A nanobody against pyridoxal phosphate homeostasis protein

The starting design was a 114-residue nanobody that sat mainly on loops of the pyridoxal phosphate homeostasis protein from Silvanigrellales. All structures and binding outcomes here were computed, and none was measured in an assay.

Target sequence: MSNEIEKNINNIKNKISFATQKYNRNPNEIELIVVSKFQSAEKVQSAYQAGVRHFGENYIQEWKEKISTLSHYFPEIKWHIIGNVQSNKTKYINSHIHCLQSMDKISLAKEIEKKAPLDSKLNVLVQLQIDKNDINKSGVTFEEAKQLCEFIAKSNKMQLQGFMGIGPLEIKDNQRRELYSHFVQESHKLWKEFSLNLNKTPVISLGMSSDFEIALECGSTMLRIGTAIFGERKKDVR

Starting nanobody: QVQLVESGGGLVQVGGSLRLSCVVSGSVIEPYYMGWYRQAPGKRREMVADIDSKDDTDYAGSVKGRFTISRDNAKKTSYLQMNNVKPEDTGVYYCRLDDDGDYWGQGTQVTVSS

Predicted starting complex, target first:
């Protein structure tokens, strides 16, 4: 079980390393986020033992339950929240979160500023809409992002670290390059306007198992890889 | 081959009530999330209500106190009870399920008339 997770992690890291060489990227700028939604604390531990330090969780209540068993034994874990955060769950946003990547509305930012029990500023990525025609239409537009970035820049509890995007599932590679290049361009424009430290480059969280090579080609610095690492979840046979 | 089928939409008068259902067919892997979203003409799809794997619920501010989400795991069905409806509740309502796949229904139209 743990050997299979380690094998899968090594395979993904090798593919990332090959793509970074192919596209002349600095490997030190690329971070792998292992997506652990619906996975047990034991499987997270196995990935940690295989060298993973960055984990992504979609649902904040699930994440909170996992940290109750993991935080004392594995303090080096960098937790990312990468899915929708329900308004009534901002009380669970605490200093165990390394980064909230799914900031996509001003009302959530205001609720965090008001209620989140944070000891230091929370790292935040603003989620930008990549494809206007995607039926799911996640993220803010470029214009909406300006207001959101401005609020975060003035926040006592949050700091802007970059941008996140989720691409459409099935499009041709040339369309994907266009969308991803545009997303990266918009991200850098917002960074230039709203970053408090222009000597630092933004985190660009873009790319998943099926498209990370194009994401790297277009300038991604952070990849979100899930089931390819943990395998399929077993159906309950009750 | 998970499929979500919404039903219960239609015409309802301002101040009236309507109950939407979303039936899930196929095999679902627990734990999972279910949500209801809506899209008015010319607007983005917005979250209306959701229910997480622990049955905790959340609501958009515009519907809080008027709408209630629930589910019946034995029937693989989610419900959205819409009370005291307003004209701005008009739109297509979509059901969503996340169990490692991200599934959406095709939607059911709700039209609120004065």
């Amino acid at each position: 079980m743990s050997n299979e997770i380690e094998k899968n992690i090594n395979n993904i890291k090798n593919k990332i390393s090959f793509a970074t060489q192919k596209y002349n990227r600095n490997p030190n700028e690329i971070e792998l986020i292992v997506v652990s939604k619906f996975q047990s604390a034991e499987k997270v531990q196995s990935a940690y033992q295989a060298g993973v330090r960055h984990f992504g969780e979609n649902y904040i209540q699930e994440w909170k339950e996992k940290i109750s068993t993991l935080s004392h034994y594995f303090p080096e874990i960098k937790w990312h929240i990468i899915g929708n955060v329900q308004s009534n769950k901002t009380k669970y946003i605490n200093s165990h979160i390394h980064c909230l990547q799914s900031m996509d509305k001003i009302s959530l930012a205001k609720e965090i500023e008001k209620k989140a029990p944070l000891d230091s500023k929370l790292n935040v990525l603003v989620q930008l809409q990549i494809d206007k025609n995607d039926i799911n239409k996640s993220g803010v537009t470029f214009e909406e992002a300006k207001q959101l970035c401005e609020f975060i820049a003035k926040s006592n509890k949050m700091q802007l670290q970059g941008f996140m995007g989720i691409g459409p599932l099935e499009i041709k590679d040339n369309q994907r390059r266009e969308l991803y290049s545009h997303f990266v361009q918009e991200s850098h424009k917002l960074w230039k306007e709203f970053s408090l430290n222009l000597n630092k480059t933004p985190v660009i969280s873009l790319g998943m198992s099926s498209d990370f090579e194009i994401a790297l080609e277009c300038g991604s610095t952070m990849l979100r890889i899930g089931t390819a690492i943990f395998g399929e979840r077993k159906k309950d046979v009750r | 081959q998970v499929q979500l089928v919404e039903s219960g939409g239609g015409l309802v008068q301002v101040g009236g009530s309507l109950r939407l259902s979303c039936v899930v067919s196929g095999s679902v892997i627990e734990p999972y999330y279910m949500g209801w979203y809506r899209q008015a003409p010319g607007k983005r799809r917005e979250m209306v209500a959701d229910i997480d794997s622990k049955d905790d619920t959340d609501y958009a501010g515009s519907v809080k106190g008027r709408f209630t989400i629930s589910r019946d795991n034995a029937k693989k069905t989610s419900y959205l009870q819409m009370n005291n409806v307003k004209p701005e509740d008009t739109g297509v309502y979509y059901c969503r399920l996340d169990d490692d796949g991200d599934y959406w229904g095709q939607g059911t139209q709700v039209t609120v008339s004065s």

Numbering runs sequentially along each chain, not by an antibody scheme. The binder's CDR1 lay against target Phe38, Tyr59, Arg233 and Lys235. Its CDR2 reached Glu65 and Gln86, and its CDR3 met Lys37, Phe38, Tyr59 and Arg233. Framework residues added contacts around target Ile135, Asn136, Gly139 and Glu144. Both chains had a tyrosine at position 59.

Trial 1. Histidines went in place of the binder's Asp52, which grazed target Gln61 from CDR2, and Gly101, which had no lasting contact in CDR3. Predicted affinity rose, and both mutations were kept. His52 lay against target Tyr59, His101 still had no regular partner, and binder Arg45 lost its hydrogen bond to the target's Ile135 backbone. An imidazole plausibly suited the tyrosine ring better than a carboxylate did, but neither mutation was tested alone.

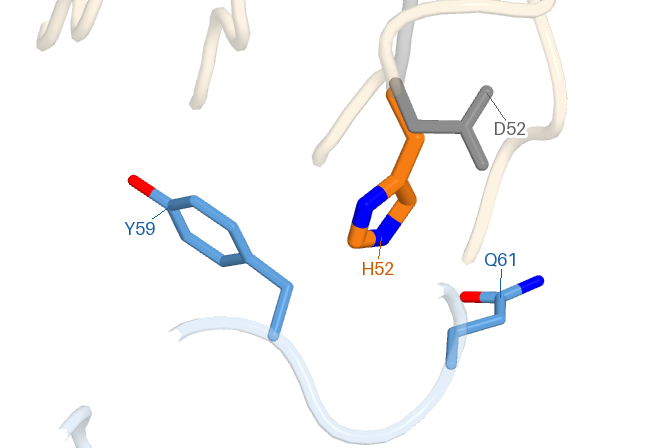
Histidine in place of Asp52 near target Tyr59 and Gln61, with the old side chain gray, the new one orange and target residues blue. In every panel, a dashed line is a polar contact in that particular model; some don't hold up in repeat predictions, and the text doesn't count them.

Trial 2. Glycine was put in place of the binder's Asp58, which now rested against target Lys89, and asparagine in place of Arg96, a CDR3 residue hydrogen-bonded to target Tyr59. The pair came out far behind in the prediction. No reliable binding arrangement emerged. Losing the acid beside the lysine, the arginine's long reach, or both could have been responsible.

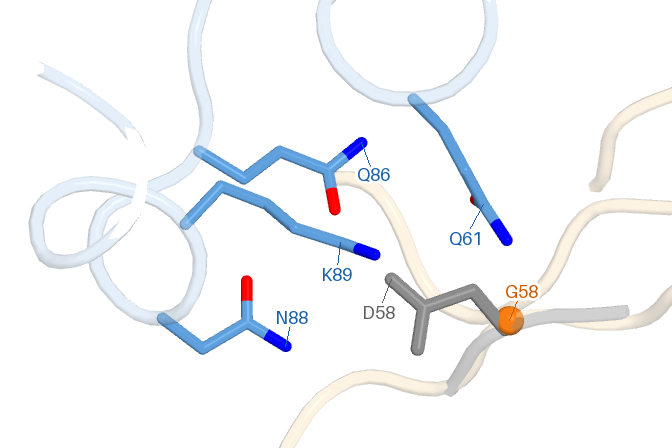
Glycine in place of Asp58, with target Gln61, Gln86, Asn88 and Lys89.

Trial 3. Phenylalanine in place of the binder's Tyr33 removed the hydroxyl from a CDR1 ring that leaned on target Phe38 and Tyr59. Predicted affinity was essentially unchanged, and the tyrosine stayed. Phe33 held both contacts, while binder His52 gained contacts with target Phe38 and Glu62, including a hydrogen bond to the latter. In this background the ring alone seemed sufficient.

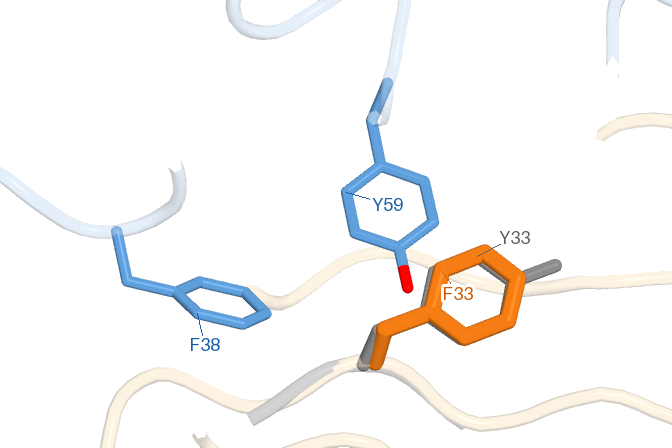
Phenylalanine in place of Tyr33, beside target Phe38 and Tyr59.

Trial 4. The binder's Asp98, in CDR3, formed a salt bridge with target Lys37, hydrogen-bonded to target Tyr59 and fitted against that ring and Phe38. With methionine in its place, predicted affinity fell sharply. Met98 only skimmed the rings, the nanobody shifted, and its Pro31 and Asp99 lost backbone hydrogen bonds to target Arg233. Despite the aromatic surroundings, the site apparently needed a carboxylate's charge and hydrogen bonding.

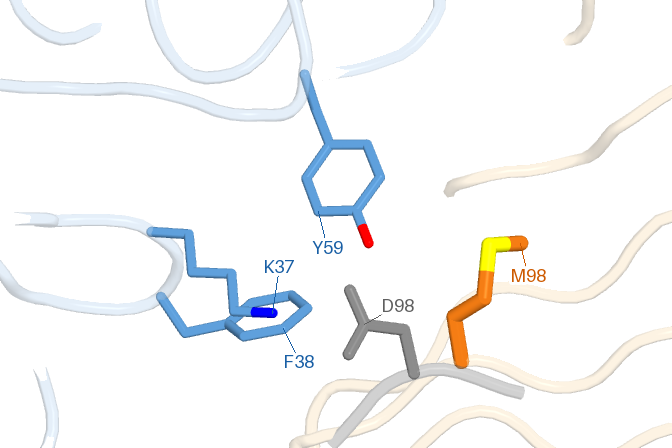
Methionine in place of Asp98, with target Lys37, Phe38 and Tyr59.

Trial 5. Glutamine was tried in place of the binder's Ser27, a CDR1 residue in slight contact with target Lys235. The prediction was about level, so serine remained. Gln27 brushed target Lys235, Asp236 and Val237 without engaging them firmly, which suggested that extra reach counted for little along this end of the target chain.

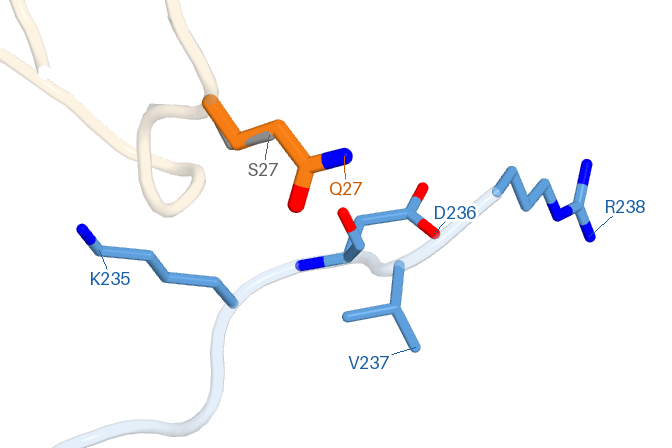
Glutamine in place of Ser27, near target Lys235, Asp236, Val237 and Arg238.

Trial 6. Leucine went in place of the binder's Tyr59, whose backbone in CDR2 hydrogen-bonded to target Asn88, and phenylalanine in place of Arg96, the hydrogen-bond partner of target Tyr59. The combination was computed to be unfavorable. Leu59 preserved the backbone bond, whereas Phe96 made only glancing contact with the target tyrosine. The lost arginine bond was the likelier cause, although the two mutations were not separated.

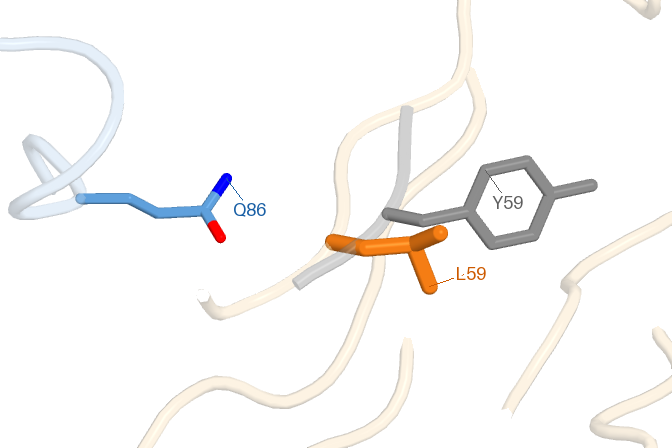
Leucine in place of the binder's Tyr59, near target Gln86.

Trial 7. Isoleucine in place of the binder's Tyr33 put a branched aliphatic group where a ring had met target Phe38 and Tyr59. Predicted affinity was much lower. The complex could not be modelled with confidence. Since phenylalanine had been tolerated, this patch probably required a flat aromatic face as well as hydrophobicity.

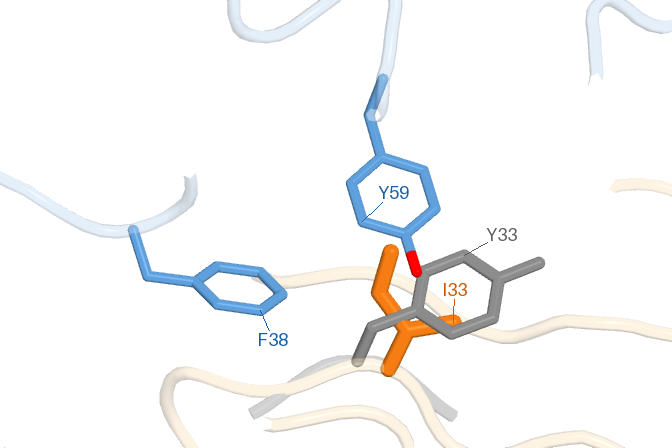
Isoleucine in place of Tyr33, with target Phe38 and Tyr59.

Trial 8. Glycine in place of the binder's Asp98 deleted the side chain that engaged target Lys37, Phe38 and Tyr59. Predicted affinity decreased steeply, and the nanobody's placement became uncertain. With neither methionine nor glycine able to substitute, the aspartate's own interactions looked essential, though glycine might also have loosened CDR3.

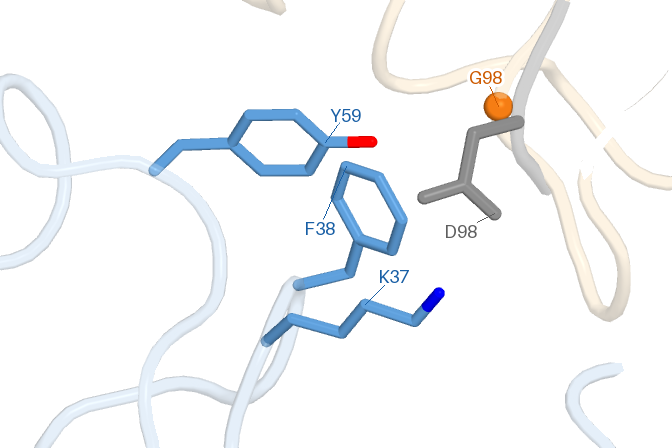
Glycine in place of Asp98, with target Lys37, Phe38 and Tyr59.

Trial 9. Arginine in place of the binder's Asp58 reversed the charge next to target Lys89. This variant came out behind in the prediction. Arg58 lay against target Gln61 instead; binder His101 picked up target Leu169, but binder Asp99 lost its backbone hydrogen bond to Arg233. The lysine likely preferred an acidic neighbor, which also fitted trial 2.

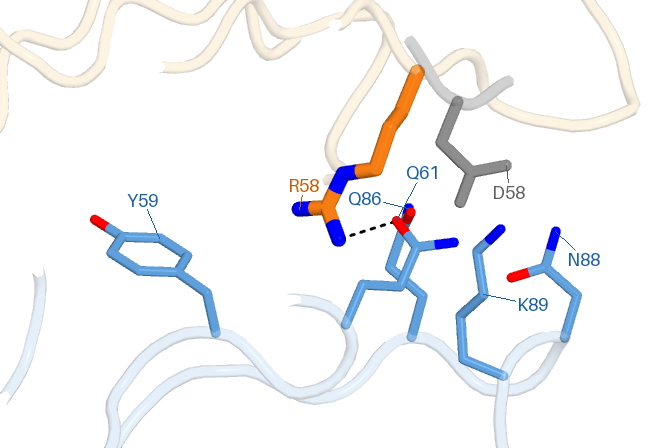
Arginine in place of Asp58, among target Tyr59, Gln61, Gln86, Asn88 and Lys89.

Trial 10. Aspartate in place of the binder's Glu30 shortened a CDR1 residue whose backbone hydrogen-bonded to target Arg233. Predicted affinity increased, and Asp30 joined the best design so far. The backbone bond persisted, so the contacts did not explain the gain. Perhaps the shorter acid steadied the loop while keeping a negative charge near the arginine.

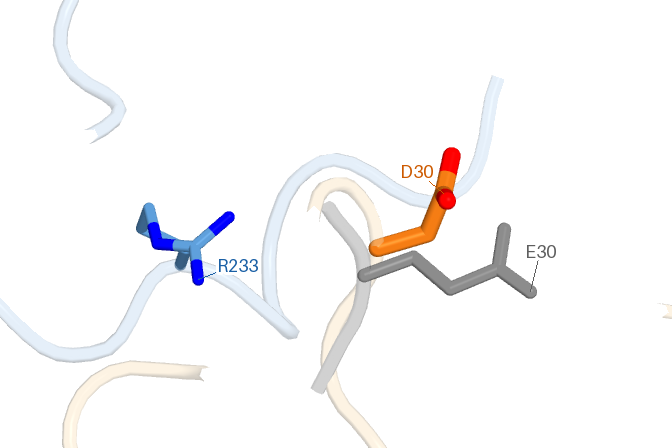
Aspartate in place of Glu30, beside target Arg233.

Trial 11. Phenylalanine was again put in place of the binder's Tyr33, against target Phe38 and Tyr59, now with Asp30 present. Predicted affinity was lower. Phe33 kept target Tyr59 but let go of Phe38, and binder His52 lost its hydrogen bond and packing with target Gln61. The hydroxyl may have helped position the ring, but given trial 3, its value seemed to depend on the surrounding sequence.

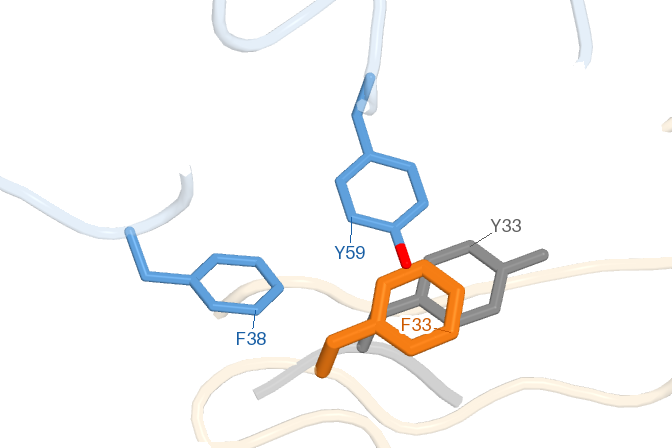
Phenylalanine in place of Tyr33 in the Asp30 design, with target Phe38 and Tyr59.

Trial 12. Threonine went in place of the binder's Ile29, which rested on target Arg233 from CDR1, and glycine in place of Asp98, still engaged with target Lys37, Phe38 and Tyr59. Together they were computed to be strongly unfavorable. No dependable model of the complex resulted. Gly98 alone had done as much in trial 8, so little could be learned about threonine.

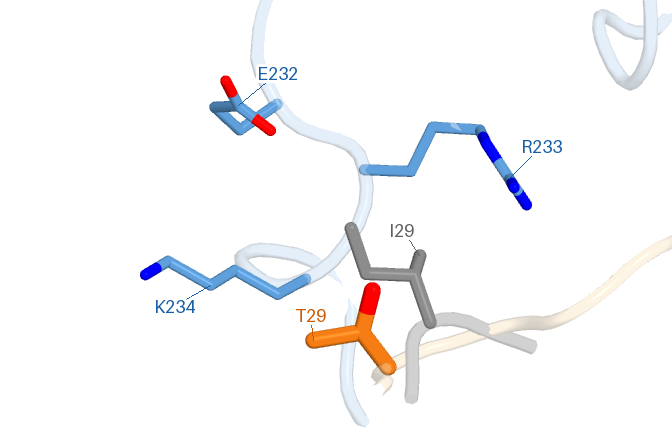
Threonine in place of Ile29, near target Glu232, Arg233 and Lys234.

Trial 13. Proline was introduced in place of the binder's Tyr32, a CDR1 residue that only just reached target Phe38. The variant came out ahead in the prediction and became the best design so far. Pro32 nestled against target Phe38 and Arg233. Binder Asp99 gained packing and a salt bridge with Arg233, while Ile29 traded its packing on that arginine for target Asp236. The binder's hydrogen bonds from Pro31 to Arg233 and from His52 to Gln61 disappeared. The compact ring probably fitted more closely, and consecutive prolines may have stiffened CDR1 in a useful shape.

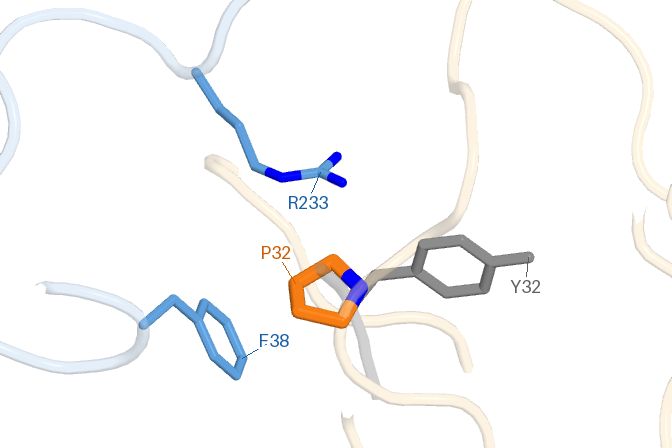
Proline in place of Tyr32, with target Phe38 and Arg233.

Trial 14. Glutamate in place of the binder's Asp50 lengthened a CDR2 side chain that had no persistent target contact. Predicted affinity hardly moved, and aspartate was retained. Glu50 found no stable partner either, presumably because the extra methylene brought nothing useful within reach.

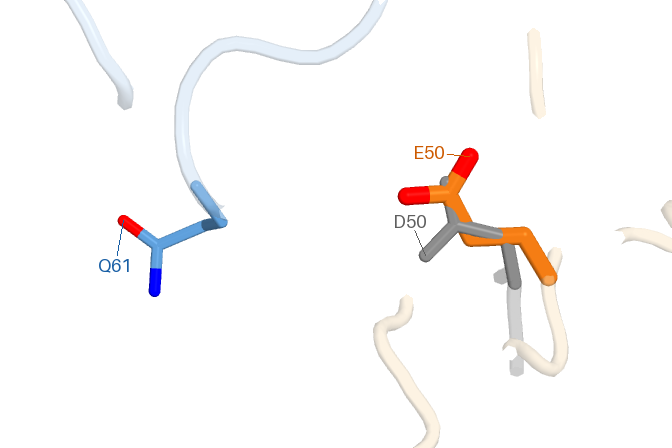
Glutamate in place of Asp50, near target Gln61.

Trial 15. Aspartate in place of the binder's Tyr33 exchanged the ring lying on target Phe38 and Tyr59 for a small charged group. Predicted affinity fell a long way, leaving no well-defined complex. As with isoleucine, the missing aromatic surface was the probable cause, perhaps compounded by the cost of burying a charge.

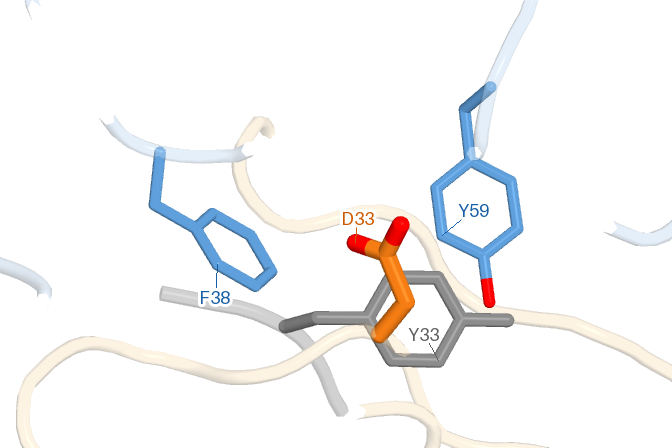
Aspartate in place of Tyr33, with target Phe38 and Tyr59.

Trial 16. Serine was tested in place of the binder's Tyr59, by then only loosely touching target Asn88. The two designs were roughly even in the prediction, and tyrosine stayed. Ser59 made the same faint contact. This side chain evidently contributed little, supporting the suspicion that replacing Arg96 had caused the decline in trial 6.

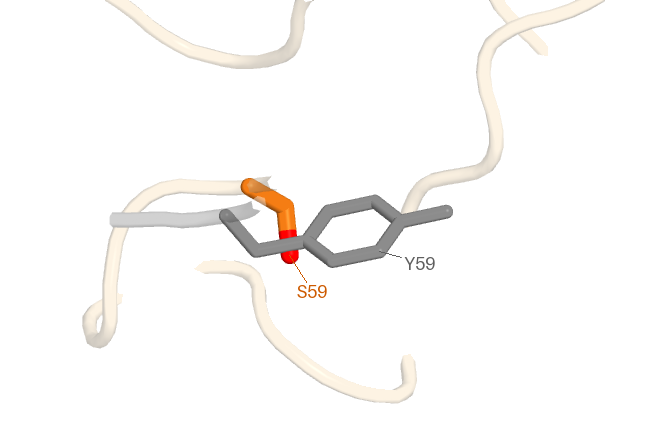
Serine in place of the binder's Tyr59, with no target residue close enough to be drawn.

Trial 17. Glycine went in place of the binder's Asp30, whose backbone bonded to target Arg233, and glutamate in place of Pro31, which lightly touched the same arginine. Predicted affinity was far lower. The nanobody could no longer be placed reliably. Both mutations would be expected to make CDR1 more flexible, possibly undoing its fit around Arg233, but their separate effects were unknown.

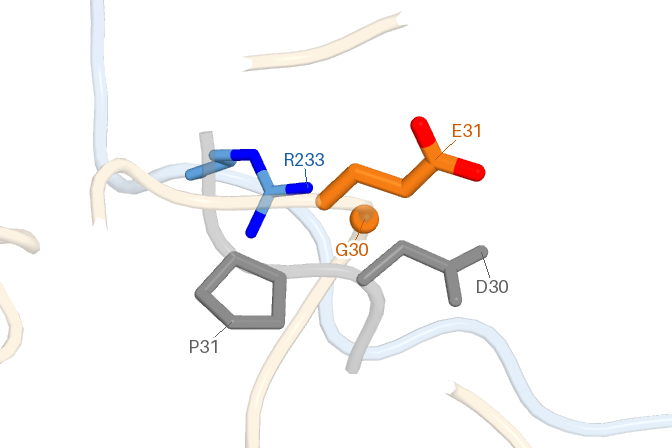
Glycine in place of Asp30 and glutamate in place of Pro31, near target Arg233.

The best design overall was that of trial 13, carrying Asp30, Pro32, His52 and His101. Its interface was modelled with confidence, and its predicted affinity was much higher than that of the starting nanobody.

Final nanobody: QVQLVESGGGLVQVGGSLRLSCVVSGSVIDPPYMGWYRQAPGKRREMVADIHSKDDTDYAGSVKGRFTISRDNAKKTSYLQMNNVKPEDTGVYYCRLDDDHDYWGQGTQVTVSS

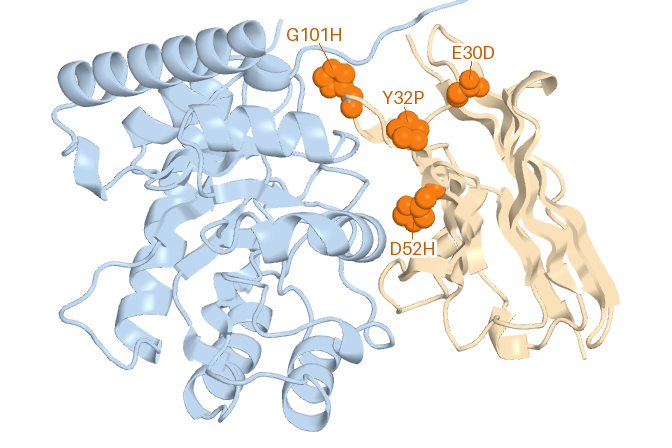
The final complex, with the target pale blue, the binder pale orange and side chains that differ from the start as orange spheres.

The predictions favored a binder built around the target's Lys37, Phe38 and Tyr59. That patch called for an aromatic ring at binder position 33, preferably tyrosine, and an aspartate at 98 to pair with the lysine and hydrogen-bond to the tyrosine. Binder Arg96 and His52 also met target Tyr59 and appeared worth keeping, although neither was tested alone. Around target Arg233, the predictions favored a compact, probably rigid CDR1 with Asp30, Pro31 and Pro32, backed by CDR3 acids: Asp99 paired with Arg233 and Asp100 with Lys235.

Farther out, the modelled interface matched binder Asp58 with target Lys89, and binder Lys54 with target Glu65, though the latter was never varied. Binder positions 27, 50 and 59 tolerated the single mutations tried there. The predictions argued against a nonaromatic residue at 33, removing the acid at 98, a positive charge at 58 and, less certainly, replacing Arg96 or loosening CDR1.